The target was a thioredoxin family protein from a Rhodocyclaceae bacterium.

Target sequence: MTTDYTPDAIDQALIDAAAGPLLLDFGTNWCGWCRSARPLVDEIVAAHPLLRHVRIEDGPGRRLGRRYRVRHWPTLVLLSGGEERARVVRPGARDDLAPLLAHLDSQPE

Starting nanobody, numbered sequentially along the chain: QVQLVESGGGVVQPGRSLRLSCAASGSIFSIIPMGWYRQAPGKQRELVASIISEDGETNYADSVKGRFTISRDNSKNTMYLQMNSLKPEDTAVYYCYAAQESDDDEDPGGFTFYWGQGTQVTVSS

Predicted starting complex, target first:
Amino acid sequence: MTTDYTPDAIDQALIDAAAGPLLLDFGTNWCGWCRSARPLVDEIVAAHPLLRHVRIEDGPGRRLGRRYRVRHWPTLVLLSGGEERARVVRPGARDDLAPLLAHLDSQPE
Amino acid sequence: QVQLVESGGGVVQPGRSLRLSCAASGSIFSIIPMGWYRQAPGKQRELVASIISEDGETNYADSVKGRFTISRDNSKNTMYLQMNSLKPEDTAVYYCYAAQESDDDEDPGGFTFYWGQGTQVTVSS
Repeated sequence: MTTDYTPDAIDQALIDAAAGPLLLDFGTNWCGWCRSARPLVDEIVAAHPLLRHVRIEDGPGRRLGRRYRVRHWPTLVLLSGGEERARVVRPGARDDLAPLLAHLDSQPE
Repeated sequence: QVQLVESGGGVVQPGRSLRLSCAASGSIFSIIPMGWYRQAPGKQRELVASIISEDGETNYADSVKGRFTISRDNSKNTMYLQMNSLKPEDTAVYYCYAAQESDDDEDPGGFTFYWGQGTQVTVSS
């Protein structure tokens, strides 16, 4: 799903209810690092059709950004079973996404 | 360390124009975006328009595209919002903002946000 960052993309109740892997992507549409990371992130999302990917606008007063302790944009948080599995901050190249891919490509167990 | 001073708000009839100004002073180096947010009664603050100082790229909310124009005076560190064809739905407090790069991990995204005091724009009868 190719989307812009929006404040209403998801709430905590929907995050808690997610059954499969969920990638929370915190940032803004104007942030240069977010714009540069977009093609890298879109590539891995396209390669993993069961992965939900949600772009969440962050900024002053945004509760989800505070709950997940987002400090820099973009921050990618991979959740599975409601639990954080990996986090990547400001990816500049595909290799920077390796922590996400390690969990997405691995066998369960 | 950055001060933003807004002016130009007021009460106008639908279809008329207003021009908002935002003068920036203080430690204004490394400001990446400047722009305008607005907050209508009962709504969250929303982005209206932004301008990236280095390349002049602009961004507009869909609701104002074609009617509002953001610009910056390079010599005066002053940003303007020209608001044409005003509608009652544009009624809000308009806030000038600037985001400056910061290494303070407590700021969202690695930026410090500075806000003006807000200026009321009312589009009525």

Nothing was measured in the lab, and every structure and outcome here was computed.

The first trial combined Pro33→Ile in the binder's CDR1 with Gly109→Ala in CDR3, and the predicted complex was less stable. Neither this variant nor the starting design settled into a trustworthy pose, so there were no contacts to explain the loss. The starting design remained the template, the best design so far.

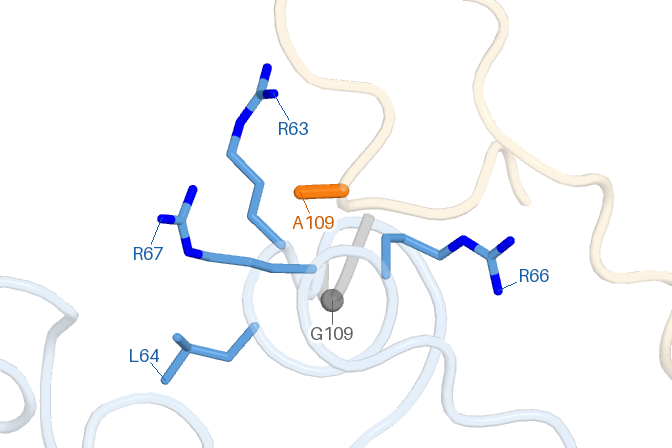
Gly109→Ala near target Arg63, Leu64, Arg66 and Arg67, with the old binder laid onto the new pose, the old side chain gray, the new one orange and the target blue. The close-ups each come from a single predicted structure, whose polar contacts are dashed; some don't hold up in repeat predictions, and the text doesn't count them.

When Gly109→Leu was introduced alone, the predicted verdict for binding was impairment. The pose was still uncertain, but the cost could be assigned to swapping a flexible glycine for a bulky residue at this point in CDR3.

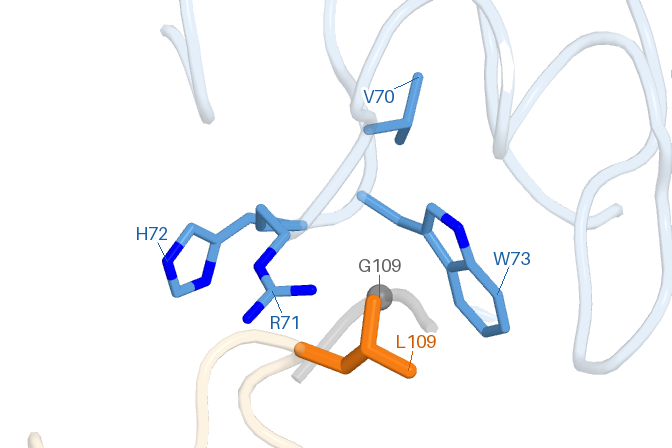
Gly109→Leu beside target Val70, Arg71, His72 and Trp73.

With Pro33→Glu and, in CDR3, Phe111→Pro, the binder was expected to bind less tightly. The pair added a charge to CDR1 and traded an aromatic ring for a backbone constraint. Without a reliable pose, neither could be singled out.

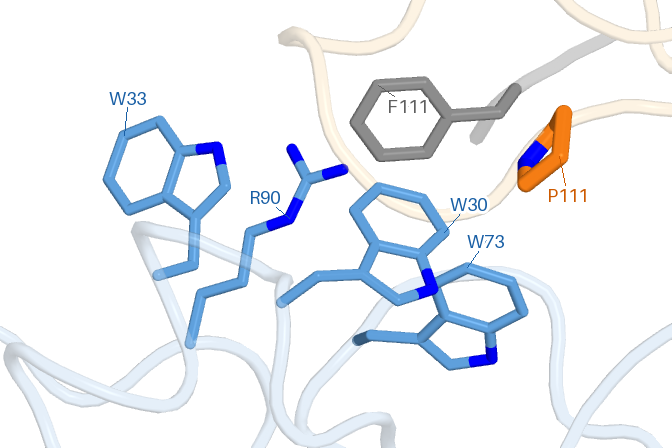
Phe111→Pro with target Trp30, Trp33, Trp73 and Arg90.

Once the binder acquired Ala99→Asn and Gly109→Ala, both in CDR3, the modelled complex was less stable. Again it offered no dependable contacts, although the alanine at 109 had now appeared in unfavorable pairs with different partners.

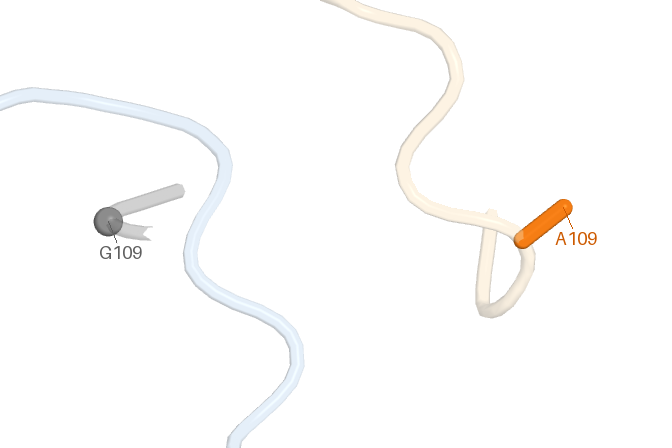
Gly109→Ala, with the old binder laid onto the new pose and no target residue close enough to draw.

Introducing Pro33→Tyr by itself impaired predicted binding. A large aromatic residue may have been a poor fit for this part of CDR1, but the binder's placement was too doubtful to show why.

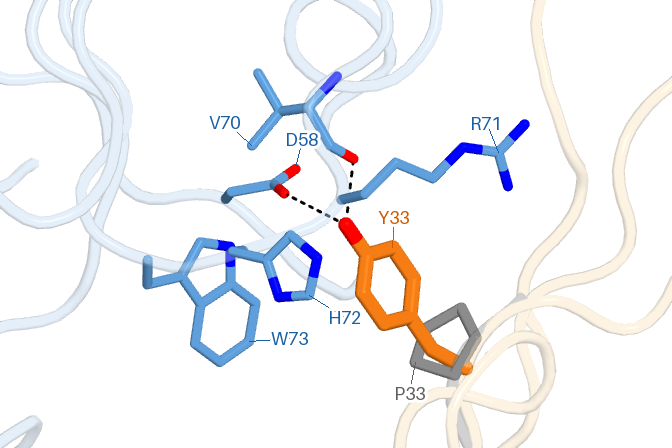
Pro33→Tyr near target Asp58, Val70, Arg71, His72 and Trp73, with the old binder laid onto the new pose.

With the CDR3 replacements Glu106→Thr and Gly110→Tyr, weaker binding was expected. The loop lost both an acid and a glycine, and no credible interface emerged to distinguish their effects.

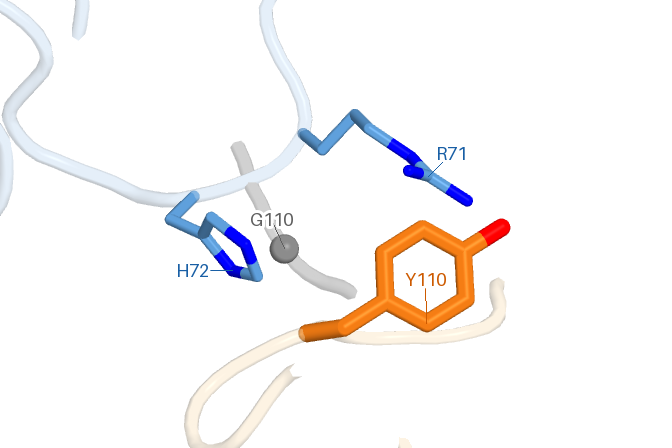
Gly110→Tyr beside target Arg71 and His72.

Given Glu101→Tyr and Phe111→Gly, the binder formed a less stable complex in the prediction. Adding a ring at one CDR3 position while removing one at another left the docking unresolved and the loss unexplained.

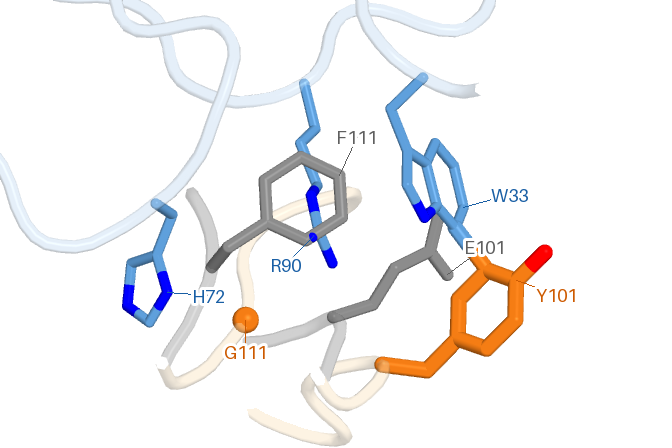
Phe111→Gly and Glu101→Tyr with target Trp33, His72 and Arg90.

For Gly109→Val, the computed verdict was impairment. There was no firm pose to inspect, but valine had now failed on its own as leucine had, suggesting that the loop needed the small size or backbone freedom of glycine. None of the replacements so far had been kept.

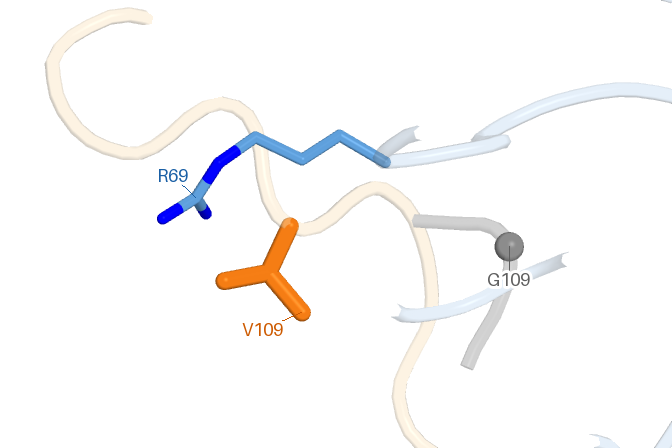
Gly109→Val near target Arg69.

With Pro108→Ile in CDR3, the binder was expected to bind far more tightly. A defined pose appeared, with Ile108 resting against the target's Gly59, Pro60 and Trp73. These loop residues offered a largely nonpolar surface, well suited to a branched hydrocarbon side chain. Removing proline may also have freed the neighboring backbone, since the binder's Gly109 and Gly110 now lay along the target loop carrying Arg71. This variant became the template.

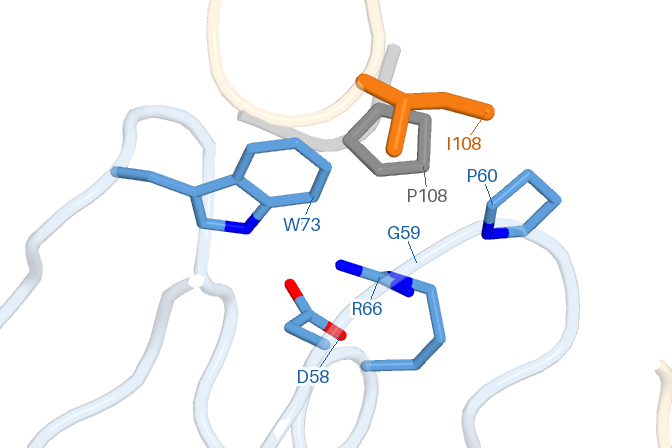
Pro108→Ile with target Asp58, Gly59, Pro60, Arg66 and Trp73.

When that template acquired Gly110→Asp, the predicted complex became far less stable. Gly110 had made a main-chain hydrogen bond with the backbone of target Arg71. The aspartate gave this up for a hydrogen bond to target His72 and a salt bridge to target Arg90.

Other contacts shifted too. The binder's Tyr37 gained a hydrogen bond to target Glu57, and Ile108 reached target Arg66. Meanwhile the binder's Gln44 lost its hydrogen bond to the target's Gly61 backbone, its Tyr97 lost one to Trp30, and its Asn59 left Asn29. The new charge pair apparently could not pay for disturbing the backbone pairing and the wider fit, and the glycine was retained.

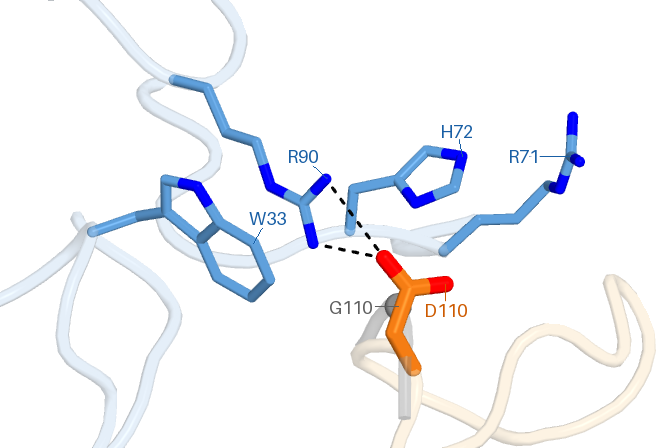
Gly110→Asp with target Trp33, Arg71, His72 and Arg90.

When Pro33→Val and Phe111→Tyr were introduced together, the predicted verdict was improvement. Val33 sat against target Trp30 as the proline had, and Tyr111 kept the phenylalanine's contacts with target Trp30, Cys31 and Trp73. Both preserved the chemistry this tryptophan-rich surface seemed to suit: a compact nonpolar residue beside an aromatic ring.

In the binder's framework, Gln44 exchanged its hydrogen bonds to target Gly61 and Arg62 for one to the Arg63 backbone, and lay against Arg62 and Arg63. The binder's Ile52 eased away from target Arg35. A subtle reseating might explain the gain, but neither replacement could be credited alone. Both were carried into the new template.

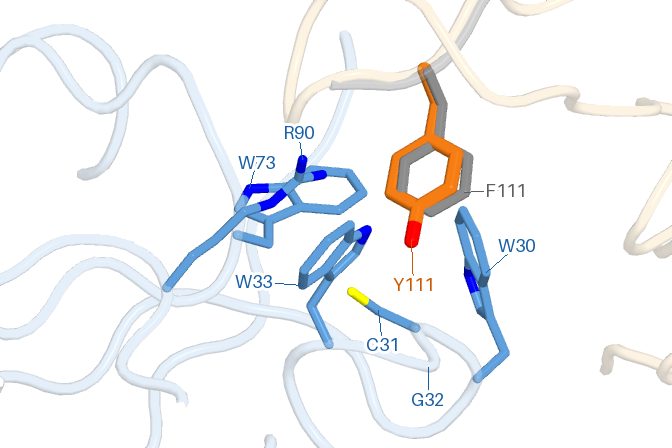
Phe111→Tyr with target Trp30, Cys31, Gly32, Trp33, Trp73 and Arg90.

With Asp103→Glu in CDR3, the binder was expected to bind about as tightly as before. Neither acid made a persistent contact with the target, so the extra methylene presumably had little to act on. The template kept its aspartate.

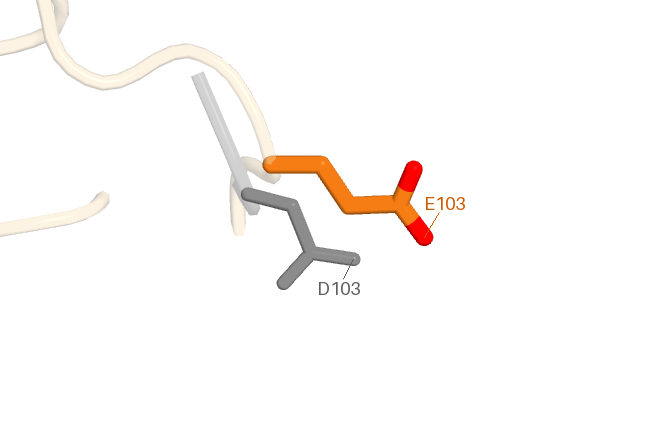
Asp103→Glu, with no target residue close enough to draw.

After the binder acquired Glu57→Ser in CDR2, the modelled complex was about as stable as before. The glutamate had formed a salt bridge with Arg35 on a target helix, which serine only grazed. The binder's Tyr37 gained contact with target Pro60 and its Leu47 with target Glu57, while its Arg45 lost a backbone hydrogen bond to target Arg62. The salt bridge looked dispensable, perhaps because the binder's Asp55 could also pair with Arg35. The template was unchanged.

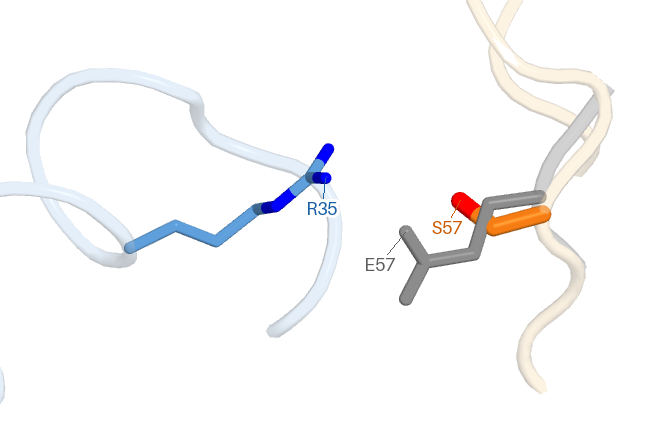
Binder Glu57→Ser beside target Arg35.

For Ile52→Val in CDR2 together with Gly109→Ile, the prediction was severe impairment. The pose could no longer be trusted. Ile52 had only brushed target Trp30 and Arg35, whereas the backbone of Gly109 had hydrogen-bonded to the main chain of target Arg71 and Trp73, and also to Arg90. So close an approach probably left little room for a side chain, which agreed with the earlier losses at 109. The glycine replacement was the likelier cause, though it was not isolated, and the pair was dropped.

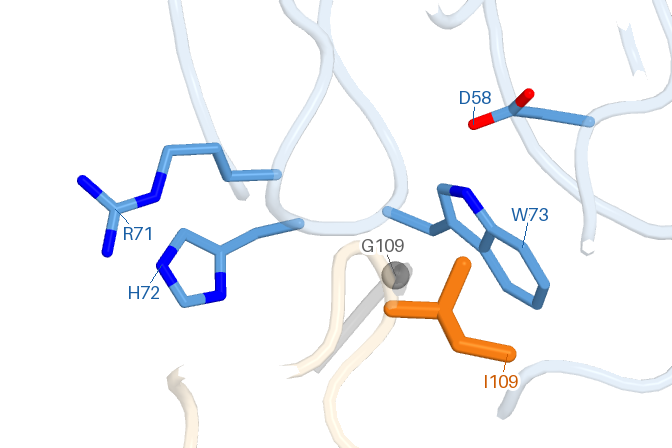
Gly109→Ile with target Asp58, Arg71, His72 and Trp73.

With Asp55→Val in CDR2 and Ile108→His, the binder was expected to bind less tightly. Valine could not reproduce the aspartate's salt bridge to target Arg35 and made no lasting contact. Ile108 had spanned target Gly59, Pro60, Arg66 and Trp73, but the flatter, more polar histidine kept only Pro60. The binder's Gln44 also lost its hold on target Arg63. Either the missing charge or the reduced packing could have been responsible, and neither replacement was kept.

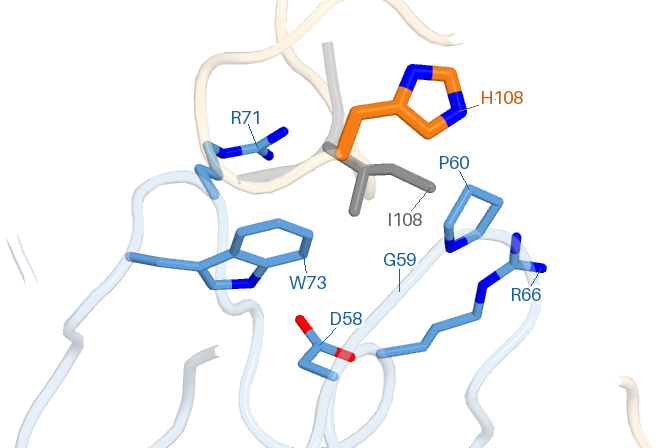
Ile108→His with target Asp58, Gly59, Pro60, Arg66, Arg71 and Trp73.

When Gly110→Asp was tried on the template containing Val33 and Tyr111, the predicted complex was far less stable. Once more, the backbone bond to target Arg71 gave way to a hydrogen bond with His72 and a salt bridge with Arg90. The binder's Ile32 and Ala99 came up against target Trp30, but its Gln44 lost contact with target Arg62 and Arg63. The same loss on both templates suggested that keeping this backbone seated mattered more than matching a nearby charge, and Gly110 stayed.

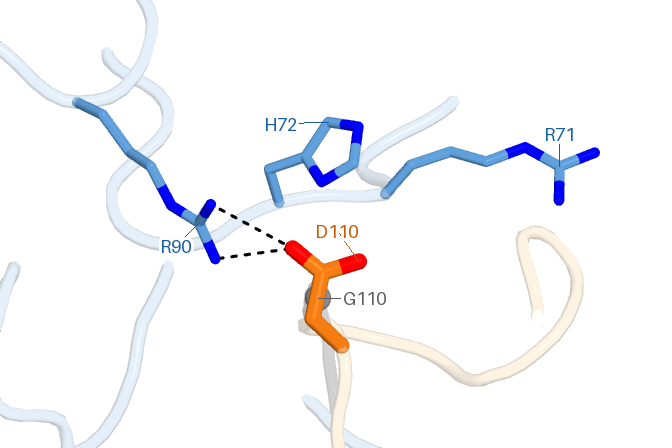
Gly110→Asp beside target Arg71, His72 and Arg90.

Introducing Glu101→Met with Ile108→Gln greatly impaired predicted binding, and the binder no longer had a dependable placement. Glu101 had been only marginally in touch with target Trp33 and Arg90, while Ile108 had covered the patch around target Pro60 and Trp73. Putting a polar amide on that patch was the more plausible cause, consistent with the histidine variant, although the methionine could have contributed. The template stood.

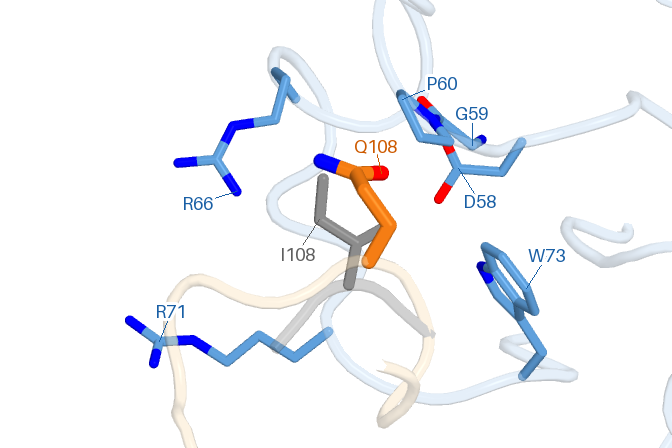
Ile108→Gln with target Asp58, Gly59, Pro60, Arg66, Arg71 and Trp73.

With Ile52→Glu and Gly109→Ile, the binder was expected to bind far less tightly. An acid at 52 might in principle have paired with nearby target Arg35, but no reliable pose survived to show it. The same collapse with either valine or glutamate at 52 pointed toward the shared isoleucine at 109, which probably disrupted the backbone bonds to target Arg71, Trp73 and Arg90. This pair was also set aside.

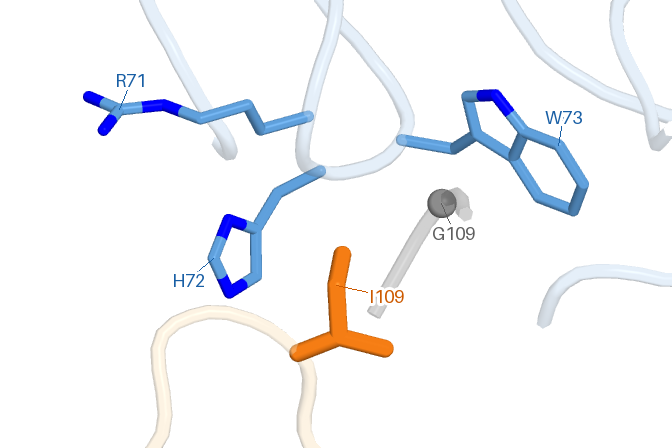
Gly109→Ile beside target Arg71, His72 and Trp73, with the variant laid onto the earlier design's pose.

The best design overall carried Pro33→Val, Pro108→Ile and Phe111→Tyr. It was predicted to bind far better than the starting nanobody, with an interface modelled at moderate confidence.

Final sequence: QVQLVESGGGVVQPGRSLRLSCAASGSIFSIIVMGWYRQAPGKQRELVASIISEDGETNYADSVKGRFTISRDNSKNTMYLQMNSLKPEDTAVYYCYAAQESDDDEDIGGYTFYWGQGTQVTVSS

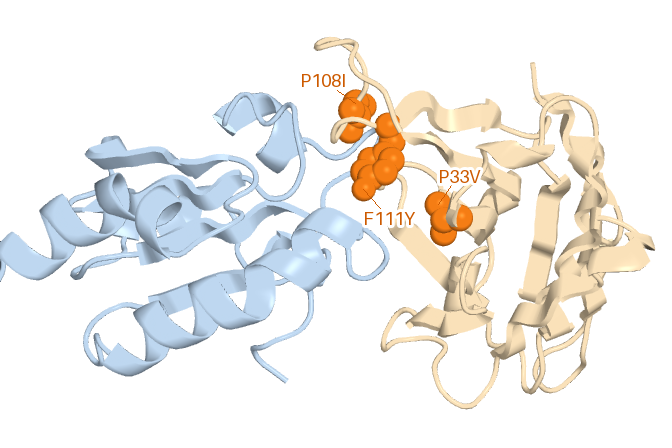
The whole final complex, with the target pale blue, the binder pale orange and the side chains that differ from the start as orange spheres.

The predictions favored a binder whose CDR3 combined nonpolar packing with close backbone pairing. Position 108 was best served by a branched hydrophobic side chain, isoleucine, against target Gly59, Pro60, Arg66 and Trp73. Positions 109 and 110 favored glycine, with their main chain bonded to the target loop from Arg71 to Trp73. Aromatic rings at 111 and 113 covered target Trp30 and Trp73, and a compact nonpolar residue at 33 also met Trp30.

Around this core, the binder's Asp105 paired with target Arg71, and its Asp55 and Glu57 with target Arg35, although Glu57 could give way to serine at little predicted cost. In the framework, Gln44 and Arg45 engaged the target around Arg62 and Arg63, and Trp115 lay on Pro60, but these positions were never varied.

The predictions argued most clearly against replacing either glycine, even to gain a salt bridge, against proline at 108, and against tyrosine at 33. More tentatively, because those replacements came in pairs, they also disfavored polar residues at 108, losing the ring at 111 and losing the acid at 55.